The target is the Costars family protein At4g33640 from Arabidopsis.

Target sequence: MNVDEEIQKLEEEIHRLGSRQTDGSYKVTFGVLFNDDRCANIFEALVGTLRAAKKRKIVAFEGELLLQGVHDKVEITLRPTPPPPQAAAATAASS

Starting minibinder sequence: MDIEKLSPRLQERYKDYLNELLDFVFYYIKNGDKMSDEEFFRHTQYLERMYRKLMKEVEKELQ

The predicted pose of the binder on its target:
Amino acid sequence: MNVDEEIQKLEEEIHRLGSRQTDGSYKVTFGVLFNDDRCANIFEALVGTLRAAKKRKIVAFEGELLLQGVHDKVEITLRPTPPPPQAAAATAASS
Amino acid sequence: MDIEKLSPRLQERYKDYLNELLDFVFYYIKNGDKMSDEEFFRHTQYLERMYRKLMKEVEKELQ
């Protein structure tokens, strides 16, 4: 089991399925990810992969345990590539 | 889901899935702060496998 590979694939799938935001982040709902056929074949435990990615600050979402059918509308935000030092200041301005 | 249209066998398996899910939710509420990433992954992997296997059976029956 390679969590790092799953997180990399998670980033790719969020780019594919999600909507790009003005700050370069991407947003997709949990239901879209979970119900997508490609994601179903890629991820052994999507919720586990999402939690690991959240701890690493690669994605952000509200809540702790995402359940299909219940949390389908929860937005997963994929952060852009690590911001340069100037982007940290710009991030404070753009919130 | 329209569970009433499933065979009795699939309805029972869906109930089994919901019971397992509920058990994990309560376990997580009590122990989530102390749960390792690996333990969390194992629980969610098990539940997702159950759900997806069940949904494959449902698709096959509805086809």

Every structure here is predicted, and every statement about binding is inferred from those predictions rather than measured.

The first candidate changes binder Phe41 to Met and Gln45 to Gly, both in helix 2. Phe41 rests against target Met1, Glu44, Ala45 and Gly48, while Gln45 hydrogen-bonds to target Glu44. Predicted affinity rises, and this becomes the working design. Met41 gives up Glu44 but reaches target Val3 and Glu6, and Gly45 makes only glancing contact. A flexible side chain may fit this patch better than a rigid ring, though either mutation could be responsible.

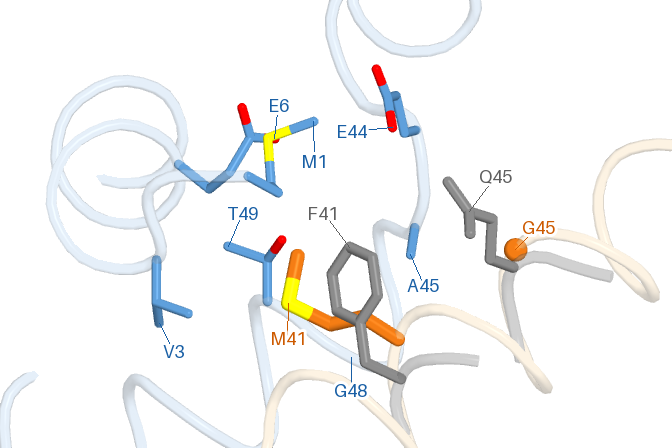
Phe41 to Met and Gln45 to Gly, with old side chains gray, new ones orange, and target residues, including Met1, Val3, Glu6 and Glu44, blue. In every panel, a dashed line is a polar contact in that particular model; the text follows the consensus of the predictions, so the two can differ.

The next candidate combines Tyr17 to Phe, in helix 1, with Gly45 to Lys. In the working design, Tyr17 grazes target Gln68, and Gly45 lies beside target Glu44 and Ala45. The result is a predicted loss. Lys45 forms a salt bridge with Glu44, but Phe17 has no stable partner and binder Met41 loses target Glu6. An added charge pair apparently does not repay these changes.

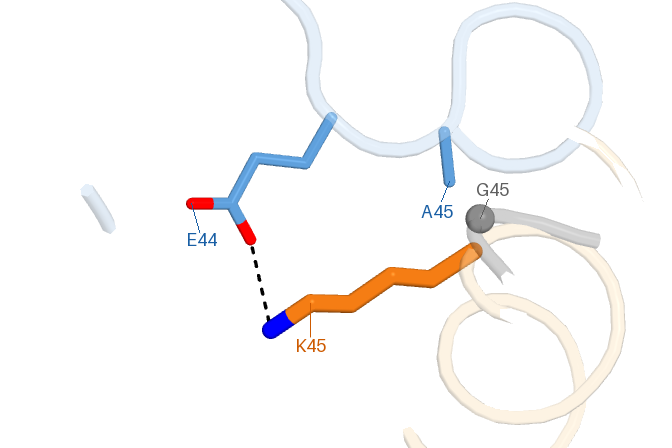
Gly45 to Lys beside target Glu44 and Ala45.

Tyr28 to Phe is paired with His43 to Asp. Tyr28, in helix 1, lies against target Glu64 and Leu65 and hydrogen-bonds to the former; His43 has no lasting target contact. This candidate is superior by the score, and both mutations are kept. Phe28 retains both packing partners, suggesting that the ring matters more than its hydroxyl. Asp43 stays off the target and binder Asp37 loses a salt bridge to target Arg51, so the contacts do not explain the gain.

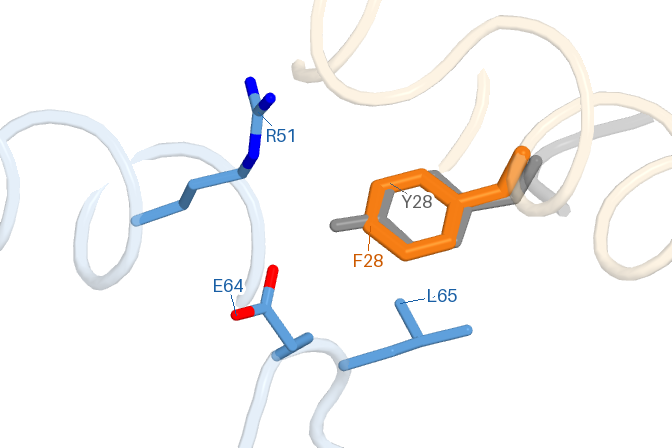
Tyr28 to Phe near target Arg51, Glu64 and Leu65.

Tyr17 to Thr and Glu38 to Tyr follow. Tyr17 now hydrogen-bonds to target Gln68, and Glu38, in helix 2, brushes target Val3. Predicted affinity falls sharply, and the model cannot place the binder reliably. Threonine is probably too short to reach Gln68, although the new ring at position 38 may also interfere.

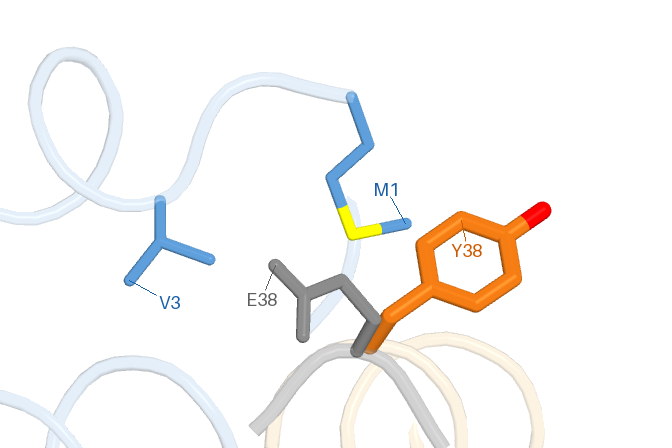
Glu38 to Tyr near target Met1 and Val3.

Another candidate carries Glu12 to Arg in helix 1, with Glu38 to Gln and Met50 to Phe in helix 2. Of the old residues, only Glu38 meets the target, lightly, at Val3. By the model it is more likely to bind, and it becomes the working design. None of the new side chains holds a target contact. Elsewhere, binder Val25 settles on target Leu67 and the backbone of binder Leu47 hydrogen-bonds to target Gln68, while contacts with target Val3 and Ala52 are lost. The benefit may come indirectly, from how the helices sit.

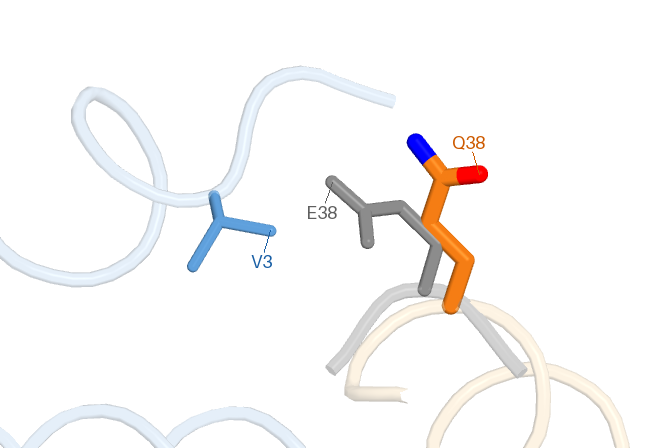
Glu38 to Gln near target Val3.

Tyr17 to Phe is then tried with Phe40 to Leu. Tyr17 bonds to target Gln68, and Phe40, in helix 2, nestles among target Val47, Gly48, Arg51 and Leu65. A large predicted loss follows, with no dependable binding arrangement. Removing a hydrogen-bonding hydroxyl and shrinking a nonpolar anchor could each contribute.

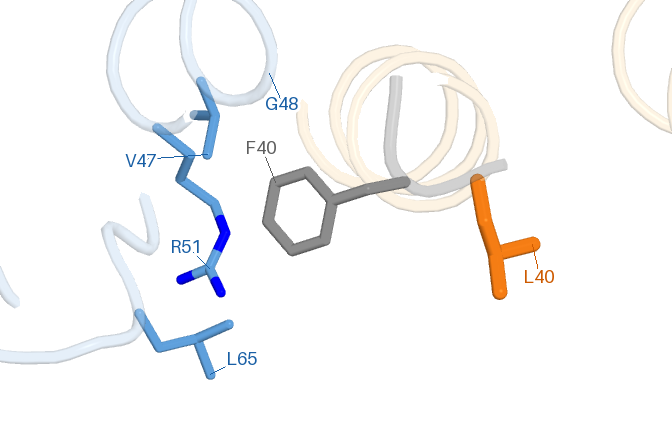
Phe40 to Leu among target Val47, Gly48, Arg51 and Leu65.

Phe40 to Trp comes with Gly45 to Lys, altering the same nestled ring and the glycine that skims target Glu44 and Ala45. This candidate is far inferior by the score. Trp40 keeps target Arg51 and Leu65 but loses Val47 and Gly48, while Lys45 again pairs with Glu44. The larger ring may be unable to sit as closely against the target helix, though lysine may share the blame.

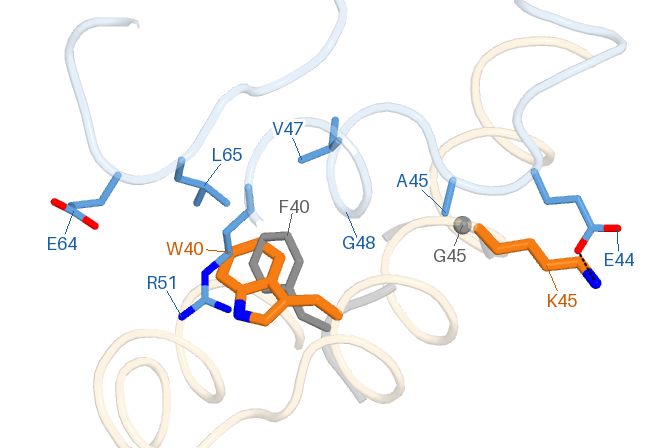
Phe40 to Trp and Gly45 to Lys with target Glu44, Val47, Gly48, Arg51 and Leu65.

Arg13 to Asn and Val58 to Ile change one position in each binder helix, neither in steady contact with the target. Predicted affinity rises, and both mutations join the working design. The new residues also stay clear of the target, leaving the gain unexplained by contacts.

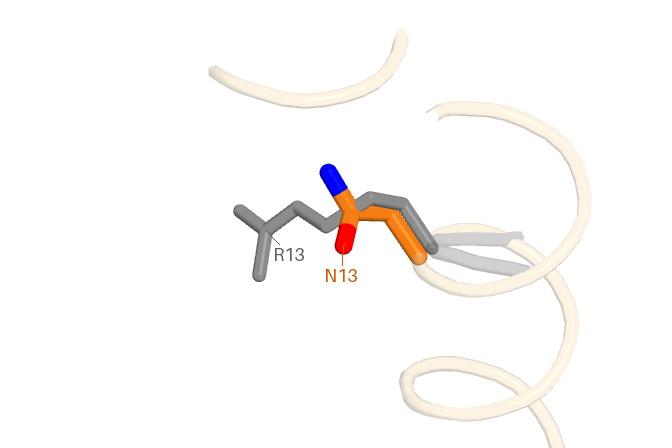
Arg13 to Asn, with no target residue close enough to show.

Tyr17 to His is combined with Arg52 to Met. Tyr17 supplies its bond to target Gln68; Arg52, in helix 2, leans on target Phe34 and Ala40 and hydrogen-bonds to the Phe34 backbone. The model finds this candidate much less likely to bind and gives it no convincing placement. Methionine's side chain cannot donate that bond, and histidine may fall short of Gln68.

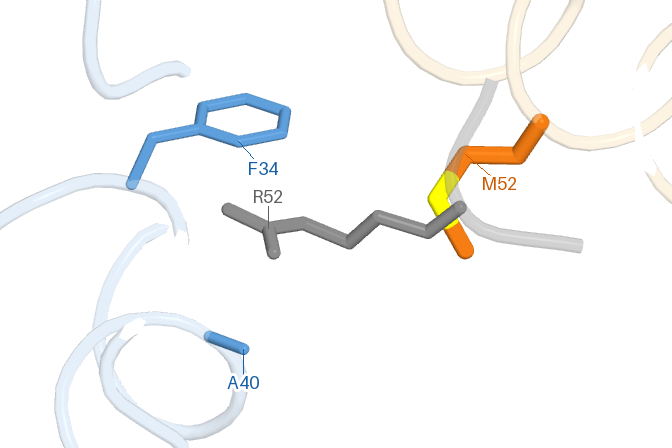
Arg52 to Met near target Phe34 and Ala40.

Next come Phe24 to Tyr and Arg52 to Lys. Phe24, in helix 1, covers target Leu65, while Arg52 engages target Phe34 and Ala40. Predicted affinity falls steeply. Tyr24 still meets Leu65 and Lys52 still meets Phe34, but the backbone bond and Ala40 contact disappear, as do the bonds from binder Tyr17 and Leu47 to target Gln68. Positive charge alone may not replace arginine's broad, hydrogen-bonding guanidinium group, though the added hydroxyl at position 24 could also disturb the fit.

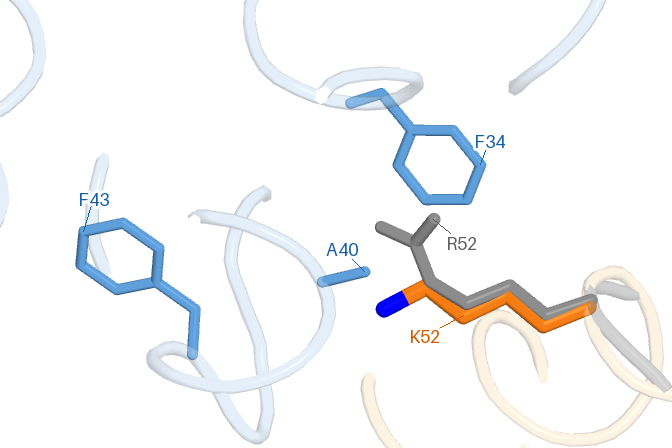
Arg52 to Lys near target Phe34, Ala40 and Phe43.

Arg12 to Glu, Gly45 to Glu and Tyr51 to Phe are made together. Arg12 has no regular partner, Gly45 borders target Glu44 and Ala45, and Tyr51, in helix 2, presses on target Phe34 and Gln68. The predicted loss is large, and the binder's position becomes uncertain. Earlier working designs tolerate Glu12, so likelier causes are repulsion between binder Glu45 and target Glu44, or the missing tyrosine hydroxyl.

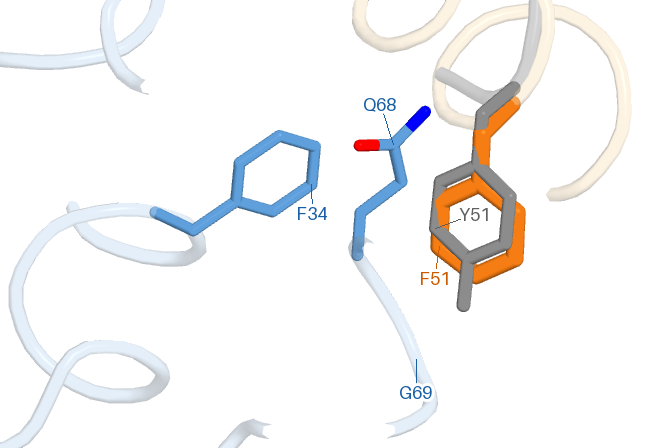
Tyr51 to Phe, overlaid on the working design's pose, with target Phe34, Gln68 and Gly69.

Met41 to Lys accompanies Gly45 to Glu. Met41 now spans target Met1, Glu6, Ala45, Gly48 and Thr49, with Gly45 next to target Glu44. By the score this candidate is greatly inferior, and no trustworthy complex emerges. Lysine may pay a price for partly burying its charge, and glutamate again faces an acidic neighbor.

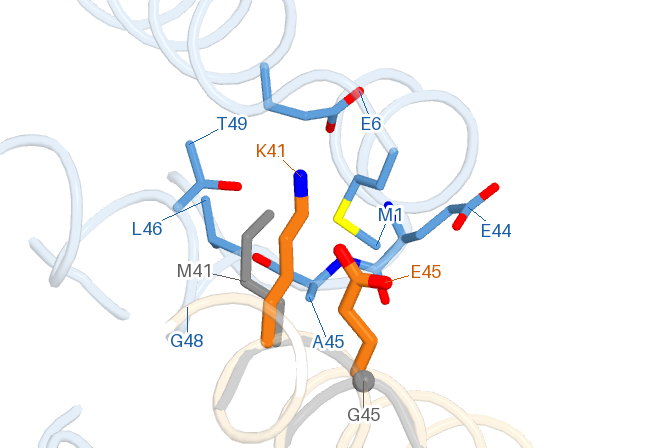
Met41 to Lys and Gly45 to Glu, overlaid on the working design's pose, with target Met1, Glu6, Glu44, Ala45 and Thr49.

A further candidate has Phe24 to Tyr, Met35 to Glu and Glu48 to Ile. Phe24 contacts target Leu65, and Met35, in the binder's loop, brushes target Arg51 and Lys55. Glu48, in helix 2, fits against target Phe34, Ala45 and Leu46 and hydrogen-bonds to the backbone of Leu46 and Val47. Predicted affinity falls heavily, with no reliable docking. The carboxylate probably caps exposed amides at the start of a target helix, which isoleucine cannot do, but its effect is not isolated.

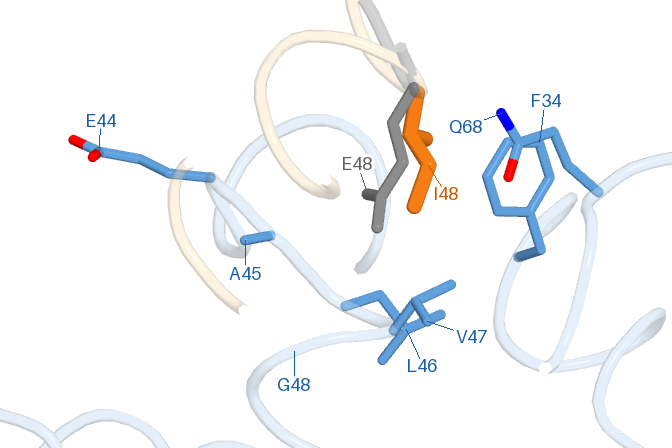
Glu48 to Ile, overlaid on the working design's pose, with target Phe34, Ala45, Leu46 and Val47.

Phe26 to Lys is tested with Met41 to Ile. Phe26, in helix 1, makes no sustained target contact, whereas Met41 reaches target Met1, Glu6, Ala45, Gly48 and Thr49. This candidate is less likely to bind, by the model. Lys26 remains off the target, and Ile41 gains target Glu44 but loses Glu6 and Thr49, perhaps because its branched chain has less reach.

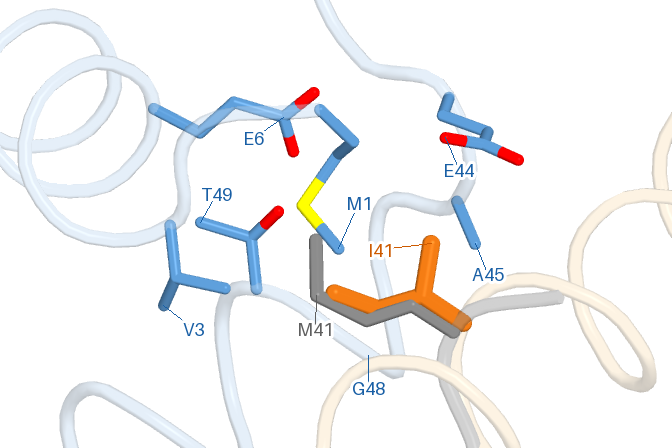
Met41 to Ile among target Met1, Glu6, Glu44 and Thr49.

Met41 to Ile is also paired with Glu20 to Ala, at another helix 1 position without a steady target partner. Again there is a predicted loss. Ala20 adds no contact, and Ile41 touches only target Glu44, Ala45 and Gly48. Similar results with different companion mutations point toward isoleucine as the cause.

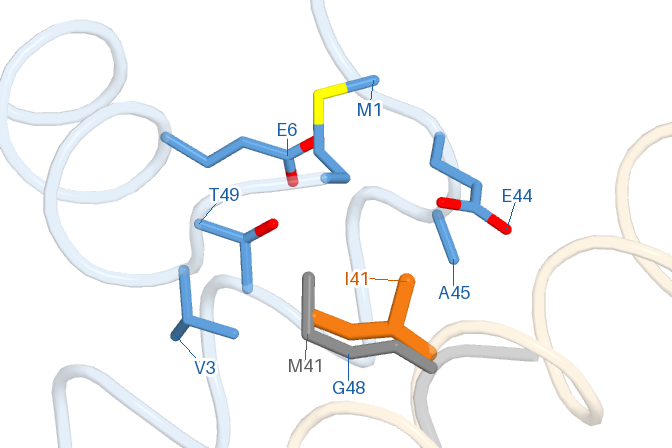
Met41 to Ile with target Met1, Glu44, Ala45 and Gly48.

Leu21 to Tyr is joined by Tyr51 to Arg. Leu21, in helix 1, just reaches target Leu67, and Tyr51 lies on target Phe34 and Gln68. Predicted affinity falls a long way. Tyr21 rests on Leu67, and binder Arg51 contacts Leu67 and hydrogen-bonds to Gln68, but leaves Phe34. Binder Tyr17 and Leu47 lose their own bonds to Gln68, suggesting that the new contacts displace a more favorable arrangement.

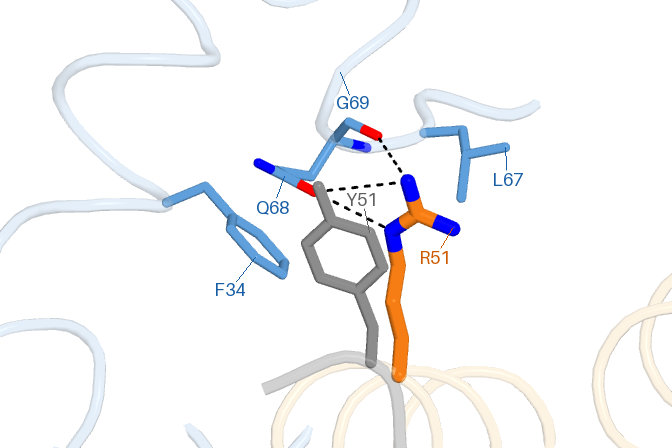
Tyr51 to Arg near target Phe34, Leu67, Gln68 and Gly69.

The best design overall is the working design completed by Arg13 to Asn and Val58 to Ile, which also carries Arg12, Phe28, Gln38, Met41, Asp43, Gly45 and Phe50. It is far superior to the start by the score, and its interface is predicted with confidence.

Final sequence: MDIEKLSPRLQRNYKDYLNELLDFVFYFIKNGDKMSDQEFMRDTGYLERFYRKLMKEIEKELQ

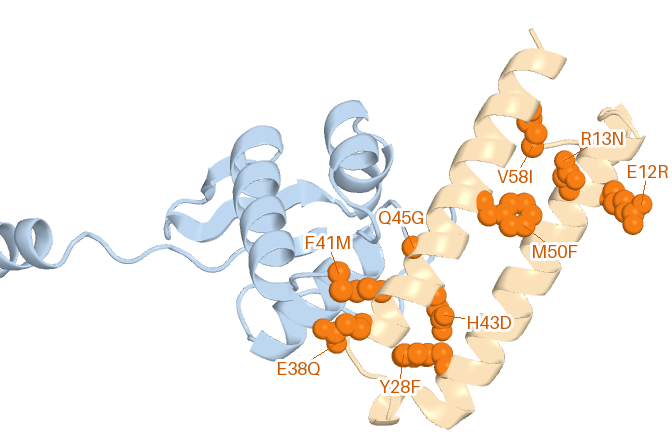
The final complex, with the target pale blue, the binder pale orange, and side chains that differ from the start as orange spheres.

Against this target, the predictions favor closely fitted nonpolar side chains together with precisely placed hydrogen bonds. On binder helix 2, that means phenylalanine at 40 against target Val47, Gly48 and Leu65, flexible methionine at 41, and glycine at 45. Binder Glu48 and Arg52 bond to the target backbone, Tyr51 spans target Phe34 and Gln68, and Asp37 offers a negative charge to target Lys55 and Arg56. On helix 1, nonpolar Phe24, Val25 and Phe28 cover the target loop around Leu65 and Leu67, while Tyr17 joins the binder's Leu47 backbone in holding target Gln68.

The predictions disfavor resizing binder Phe40, placing isoleucine or lysine at 41, adding either charge at 45, and replacing Tyr17, Phe24, Glu48, Tyr51 or Arg52, in several cases even with a close chemical relative. Because the mutations come in groups, each preference remains an inference. Taken together, they favor preserving the existing packing and hydrogen bonds over adding a new contact at their expense.